# Tuning a nanobody against ferredoxin-thioredoxin reductase

The target was the catalytic chain of a eukaryotic ferredoxin-thioredoxin reductase.

Target sequence: MNKPNSSSNNVTNNFEAMRKFSEAYAKRTGTFFCVDIGVTAVVIEGLAKHKSQYGAPLCPCRHYDNKVKEVANTYWNCPCVPMRERRECHCMLFLPSESEFAGNNQTIDMKLLLESVESIN

Starting nanobody, numbered sequentially rather than by an antibody scheme: QGQLVESGGGLVQPGGSLRLSCADAGSISNYISMGWYRQAPGKERELVARITGRGITSYADFVKGRFTISRDNAKSTLYLQMNSLKPEDTAMYYCAKTVAGDDGGFRMYWGQGTRVTVSA

Modelled complex:
């Protein structure tokens, strides 16, 4: 079993996993990241933290009374049901090309992403 | 709420300077980021400069030290000082603000833009 040996390494590994997932999913669905990479950074970090804490990438952009129950329910685990079914990402992580908030990219500039995460944290 | 009004655009000669202002008429003072974006005719909107709520700045590569983003929180105003302007900087310049919403999620607000024209 390839379980993490420390919590800091687990969050870092999950950050990269969520970044890779996000790029692949945007390409597969024909969606784009937000013009503000700060949004992308906050969401990817939130997904990574939820994956580390709860075992699944529960959407970080919603209030939950009980996150363990919501993870088990799966509806809001990224890519959530609204995104899979209607291309509705409430975090503005995956945006249709016609959205006024959609950028031009389906890849994430790692330098800008890391700077954004450091300045948020 | 969350309304942004840009000003300070105009016609300048190459090598000139302009200072753009973005007044945040909304009452929201806590933001994830603010930034300046530009869009030239026939081109896609692109980032020029951004500043986070903690004051960390970053710039697009084409800026090359010519522009400086800053903010005055007491006046709820974001600035872009543009020096050594080039014809390539001709574009509509937009201010944007990103905040966390009260109900979760994110809210992003755009201004209507201010035009910058750099020509001999």
């Amino acid at each position: 079993m390839n379980k993490p040996n420390s919590s800091s390494n687990n969050v870092t590994n999950n950050f990269e996993a969520m970044r890779k997932f996000s790029e692949a999913y945007a390409k597969r669905t024909g969606t784009f990241f937000c013009v503000d990479i700060g949004v992308t950074a906050v969401v990817i970090e939130g997904l990574a933290k939820h994956k580390s804490q709860y075992g699944a990438p529960l959407c970080p952009c919603r209030h939950y009374d009980n996150k363990v129950k919501e993870v088990a329910n799966t509806y809001w685990n990224c890519p959530c049901v609204p995104m899979r079914e209607r291309r509705e990402c409430h975090c503005m992580l995956f945006l249709p090309s016609e959205s006024e908030f959609a950028g031009n990219n389906q890849t994430i500039d790692m330098k800008l992403l890391l700077e954004s995460v450091e300045s948020i944290n | 709420q969350g309304q942004l009004v840009e000003s300070g655009g105009g016609l300048v000669q190459p090598g000139g300077s302009l200072r753009l202002s973005c007044a945040d008429a909304g009452s929201i003072s806590n933001y994830i980021s603010m930034g300046w974006y530009r869009q030239a005719p026939g081109k896609e909107r692109e980032l020029v400069a951004r500043i986070t709520g903690r004051g960390i700045t970053s710039y697009a590569d084409f800026v090359k030290g010519r522009f400086t983003i800053s903010r005055d929180n007491a006046k709820s105003t974001l600035y872009l000082q543009m020096n050594s302007l080039k014809p390539e900087d001709t574009a509509m310049y937009y201010c944007a603000k990103t905040v966390a919403g009260d109900d979760g999620g994110f809210r992003m607000y755009w201004g209507q833009g201010t035009r910058v024209t750099v020509s001999a």

Every structure and outcome described here is a model's prediction, plausible but never checked by measurement.

## 1. T98R

We begin in the binder's CDR3, with T98R. Thr98 hydrogen-bonded to the target's Asp36 and rested against its Val39. The candidate was predicted to bind more weakly than the starting design, which remained the template, the best design so far. No reliable complex emerged, perhaps because arginine was too long for a spot that suited a small hydroxyl-bearing residue.

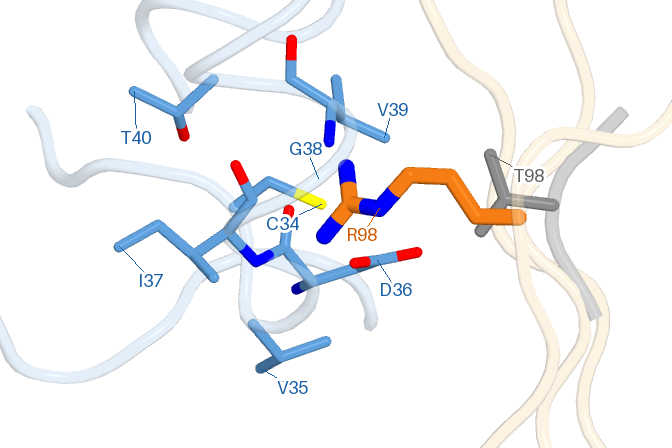
T98R laid onto the template's pose, with the old side chain gray, the new one orange, and target residues including Asp36 and Val39 blue. Here and below, any dashes link polar atoms that lie close in one sampled model; some don't hold up in repeat predictions, and the text doesn't count them.

## 2. S33D and G104L

This candidate paired S33D in CDR1 with G104L in CDR3. Ser33 hydrogen-bonded to the target's Asp36, while Gly104 only grazed its Cys61. The calculation disfavored the pair and could not place the binder with confidence. Repulsion between neighboring aspartates was a plausible cause, although neither substitution was tested alone.

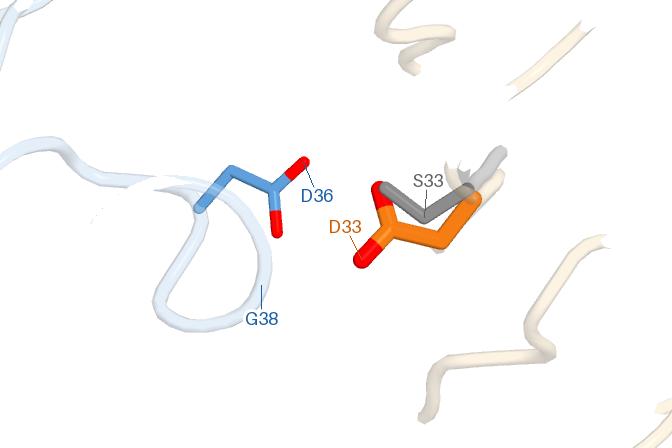
S33D beside target residues Asp36 and Gly38.

## 3. R54L

Now to CDR2 and R54L. Arg54 lay against the target's last residue, Asn121, and hydrogen-bonded to its backbone. The substitution was predicted to diminish binding, and the pose became uncertain. A leucine side chain cannot donate a hydrogen bond, so a tether may have been lost.

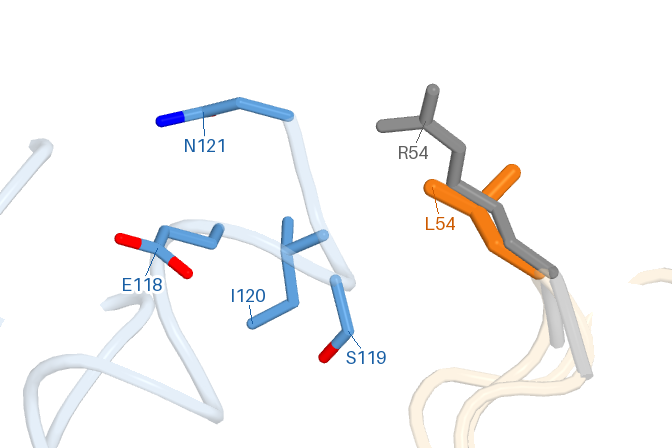
R54L laid onto the template's pose, near target residues Glu118 to Asn121.

## 4. R54H

R54H put a polar ring in place of the same arginine beside the target's Asn121. This candidate underperformed in silico, with no dependable pose. Histidine can form hydrogen bonds, but it is shorter and usually neutral, so reach or charge may have mattered.

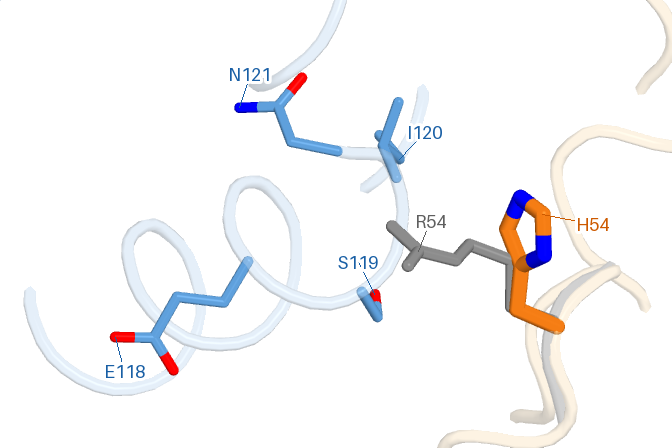
R54H overlaid on the template's pose, with target residues Glu118 to Asn121.

## 5. T98D and G104I

Back in CDR3, T98D came with G104I. Thr98 touched the target's Asp36 and Val39, and Gly104 brushed its Cys61. Weaker binding was predicted, and the model settled on no convincing arrangement. A carboxylate facing the target's Asp36 was again a suspect, though the isoleucine could also have contributed.

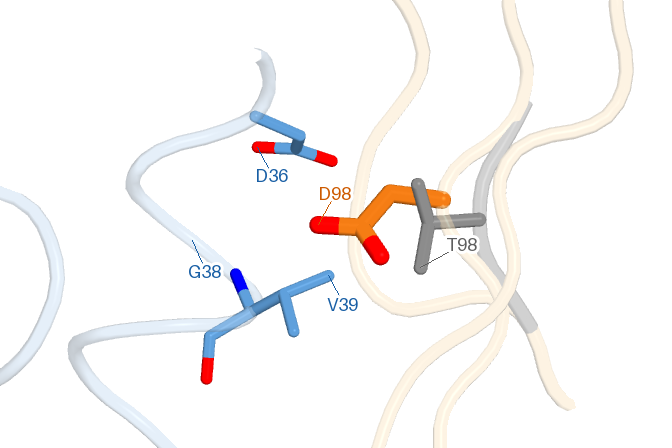
T98D laid onto the template's pose, near target residues Asp36, Gly38 and Val39.

## 6. G105V

G105V added a branched side chain to Gly105, whose backbone hydrogen-bonded to that of the target's Cys61. The calculation disfavored it and yielded no trustworthy pose. Glycine probably allowed a close approach, or a backbone shape, that valine could not match.

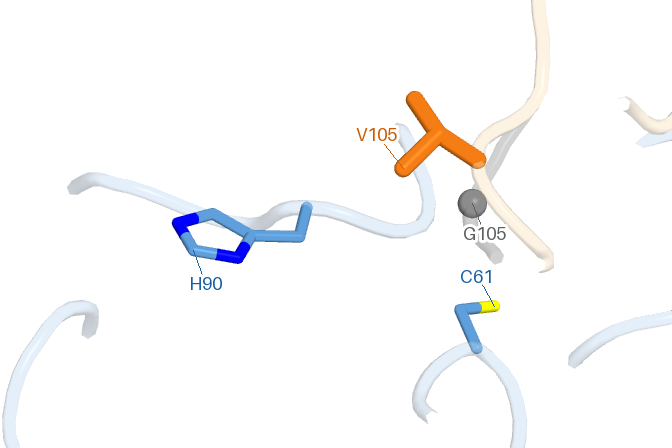
G105V with target residues Cys61 and His90.

## 7. R54G

R54G removed the side chain with which Arg54 reached the target's Asn121. The candidate was predicted to bind more weakly, and its placement was unresolved. With leucine, histidine and glycine all falling short, arginine's long, charged side chain seemed useful to this template.

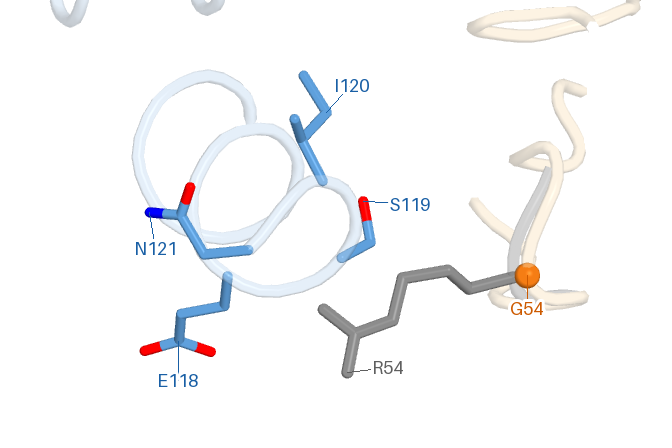
R54G overlaid on the template's pose, beside target residues Glu118 to Asn121.

## 8. T52Q and G104M

Next came T52Q with G104M. Thr52, in CDR2, leaned on the target's Ser119, and Gly104 skimmed its Cys61. Predicted binding was essentially unchanged, so the template stayed. Gln52 kept the Ser119 contact and added a hydrogen bond to it, while Met104 scarcely reached the target's His90. The new bond may merely have replaced one with water.

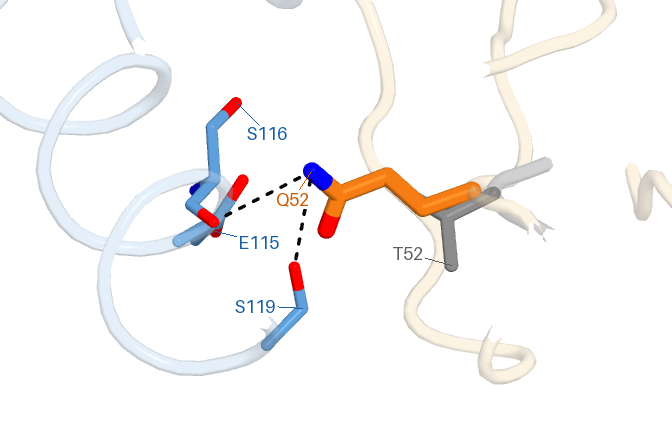
T52Q with target residues Glu115, Ser116 and Ser119.

## 9. F106M

F106M altered a CDR3 residue seated on a hydrophobic patch of the target, made of Val39, Val42, Val43, Cys61 and Cys91. The candidate was predicted to bind far more tightly and became the template.

Met106 kept those contacts, reached the target's Met92 and formed a backbone-to-backbone hydrogen bond with its His90. Elsewhere, binder Thr52 bonded to the backbone of target Ser119 and binder Trp110 met target Glu100, while binder Arg50 lost its bond to target Ser116. A flexible hydrophobic side chain may have let this version of the loop settle more snugly.

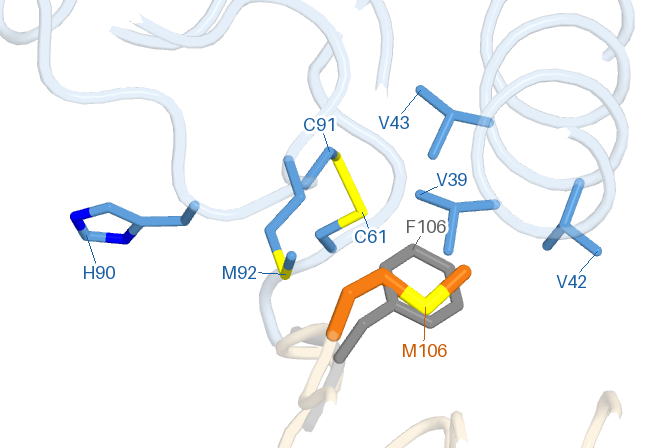
F106M among target residues Val39, Val42, Val43, Cys61, His90, Cys91 and Met92.

## 10. G101L and M106F

Here G101L accompanied the reversal M106F. The binder's Gly101 had no lasting target contact, whereas Met106 covered the hydrophobic patch. The pair underperformed the template in silico.

Leu101 found no steady partner, and Phe106 touched only the patch's valines. The bond from binder Thr52 to target Ser119 disappeared, as did the packing of binder Thr98 and Met108 on target Val39 and Met92, respectively. Undoing the previous gain was the simplest explanation, though the leucine's effect was not separated.

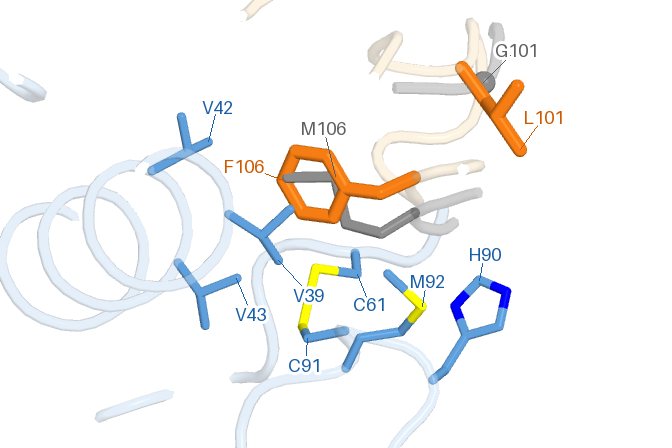
M106F and G101L, with target residues including Val39, Val42, Val43 and Met92.

## 11. I56L and G105F

This candidate combined I56L in CDR2 with G105F. Ile56 rested on the target's Ser119, and Gly105 now only lightly touched its Cys61 and His90. The substitutions were predicted to diminish binding sharply, leaving no credible pose. Given the earlier valine result, bulk at position 105 was the likelier cause.

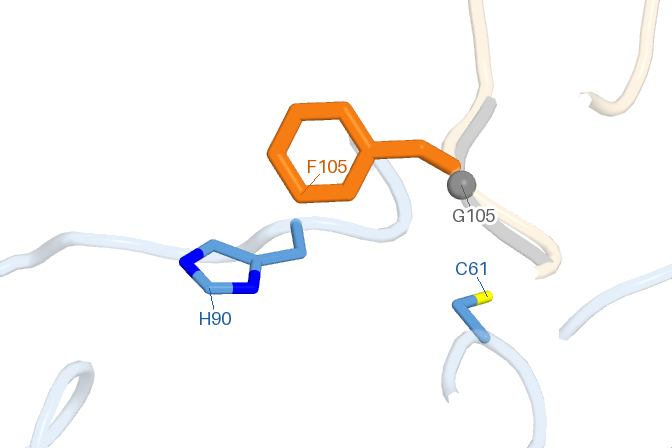
G105F near target residues Cys61 and His90.

## 12. R54W and G105W

R54W and G105W placed tryptophans where Arg54 met the target's Asn121 and where Gly105 grazed its Cys61 and His90. The calculation strongly disfavored this candidate.

Trp105 did lie against the target's Glu88 and His90, but Trp54 held no steady contact and the binder shifted. Its Ile32, Thr52 and Met108 lost interactions with the target's Ile120, Ser119 and Met92, respectively. Making room for a large ring probably cost more than the new packing returned.

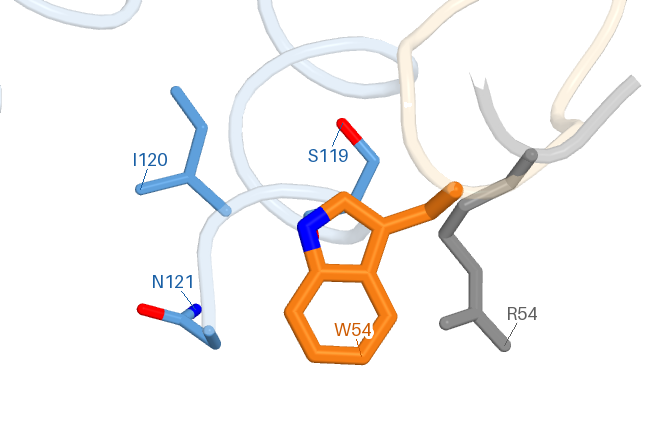
R54W with target residues Ser119, Ile120 and Asn121.

## 13. A100R and M106F

A100R was tried together with M106F. The binder's Ala100, in CDR3, had no stable partner, and Met106 occupied the hydrophobic patch. This candidate outperformed the template by a wide margin in silico and replaced it.

Arg100 hydrogen-bonded to the backbone of the target's Pro60. Phe106 covered the whole patch, including Met92, though without the bond to target His90. Binder Thr98 and Met108 lost their packing on target Val39 and Met92.

Notice that this candidate differed from the starting design only by A100R, which points to the arginine as the source of the gain. Its long side chain probably gave CDR3 another anchor by reaching a backbone carbonyl.

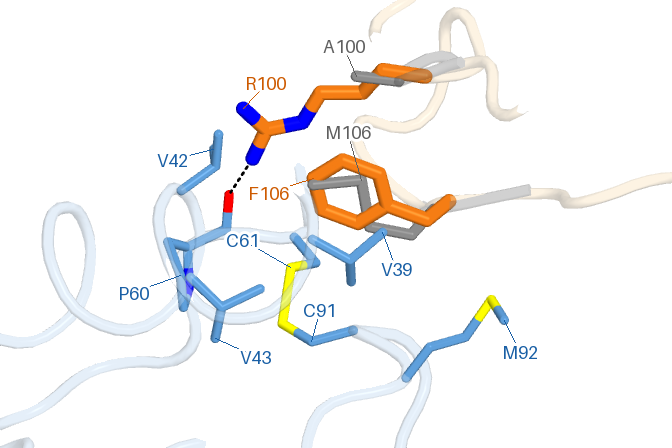
M106F and A100R, with target residues including Val39, Pro60, Cys61 and Met92.

## 14. I32F and R107H

I32F in CDR1 came with R107H in CDR3. Ile32 touched the target's Ile120, and Arg107 barely reached its Met92. The pair was predicted to boost binding, and both substitutions entered the template.

Phe32 spanned the target's Gly38, Val39, Val42 and Ile120, while His107 stayed peripheral. Binder Met108 regained target Met92, although Phe106 let go of target Val42 and Arg54 lost its hold on target Glu118 and Ile120. An aromatic ring bridging two helices offered a likely explanation, but the histidine may have shared the credit.

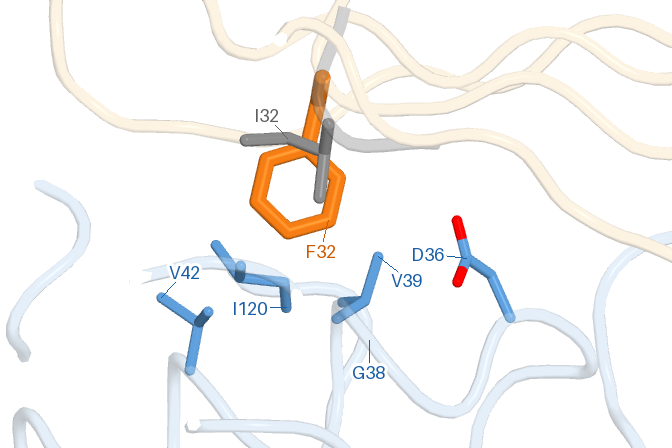
I32F with target residues Gly38, Val39, Val42 and Ile120.

## 15. R50W and R54Y

R50W and R54Y made two CDR2 arginines aromatic. Arg50 formed a salt bridge with the target's Asp36, while Arg54 by now only brushed its Ile120 and Asn121. The candidate was predicted to bind more weakly.

Trp50 hydrogen-bonded to the target's Asp36 and pressed against it, Gly38 and Ile120, while Tyr54 made little contact. The binder's framework Tyr37 lost its bond to the backbone of target Val35. The extra packing apparently did not repay the loss of that bond and the salt bridge.

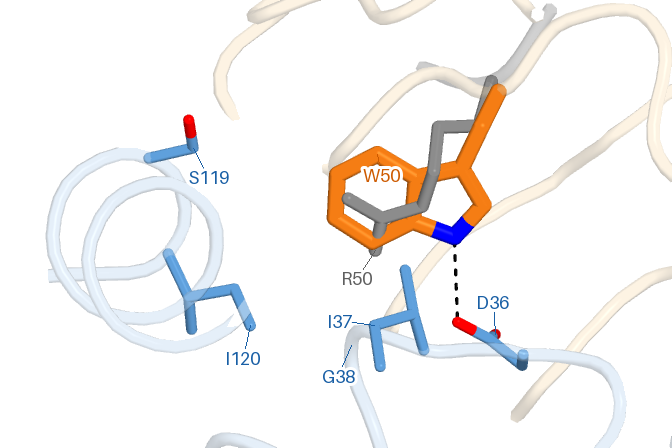
R50W with target residues Asp36, Gly38 and Ile120.

## 16. Y109I

Y109I changed a residue at the end of CDR3 that just skirted the target's Phe101. The calculation neither favored nor disfavored it, and the template was kept. Ile109 made the same glancing contact, suggesting that this position carried little of the interface.

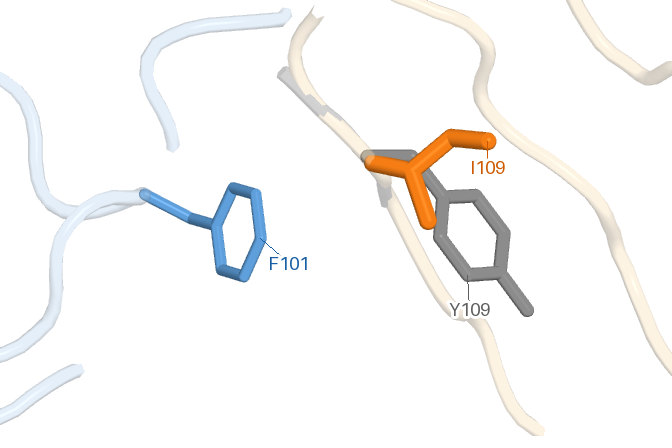
Y109I beside target residue Phe101.

## 17. F32M and I56L

F32M was paired with I56L. Phe32 bridged the target's Gly38, Val39, Val42 and Ile120, and Ile56 sat on its Ser119. The candidate roughly matched the template in silico and was not carried forward.

Met32 kept all those partners but Val42, and Leu56 still met Ser119. Binder Phe106 regained target Val42 but lost its backbone bond to target His90, while binder Arg54 bonded to the backbone of target Glu118. These exchanges seemed to balance, and the tolerance of leucine further implicated G105F in candidate 11.

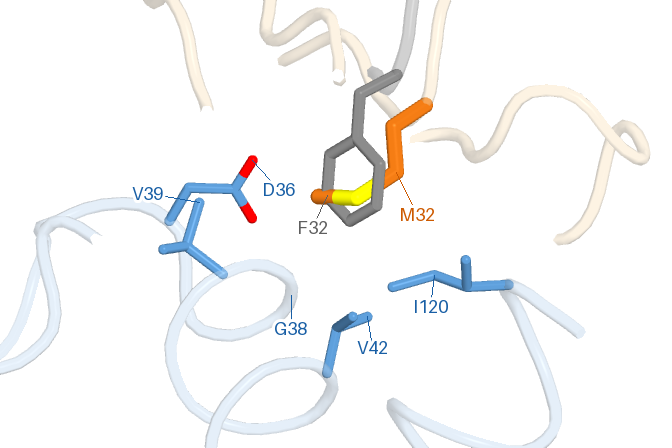
F32M with target residues Gly38, Val39, Val42 and Ile120.

## What this target wants from a binder

The best design overall was candidate 14, carrying I32F, A100R and R107H. It was predicted to bind far more tightly than the starting design, with a confidently modelled interface.

Final sequence: QGQLVESGGGLVQPGGSLRLSCADAGSISNYFSMGWYRQAPGKERELVARITGRGITSYADFVKGRFTISRDNAKSTLYLQMNSLKPEDTAMYYCAKTVRGDDGGFHMYWGQGTRVTVSA

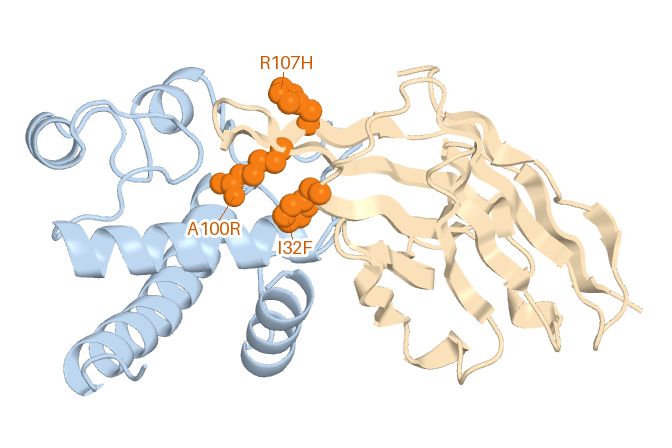
The whole final complex, with the target pale blue, the binder pale orange and the side chains that differ from the start as orange spheres.

So what should we take away? Around the target's Asp36, the predictions favored small hydrogen-bond donors at binder positions 33 and 98 and a positive charge at 50. On the neighboring hydrophobic surface, they favored sizable nonpolar residues at binder positions 32 and 106. Phenylalanine and methionine both served at 32. Methionine was favored at 106 in the starting background, but was never combined with Arg100.

Along the target's loop from Pro60 to His63, the favored design gripped the backbone through the side chain of its Arg100 and the main chain of its Asp103 and Gly105. Its Thr52 and Ile56 rested on target Ser119 and tolerated glutamine and leucine, respectively. Its Tyr37, Glu44, Met108 and Trp110, never varied, completed the interface around target Val35, Glu100, Phe101 and Asn104.

The predictions argued against arginine at binder position 98, against replacing Gly105, and against removing Arg54, at least while it held the target's last residue. On the evidence of paired substitutions, they also disfavored placing acidic side chains near the target's Asp36 or trading its salt bridge for aromatic bulk.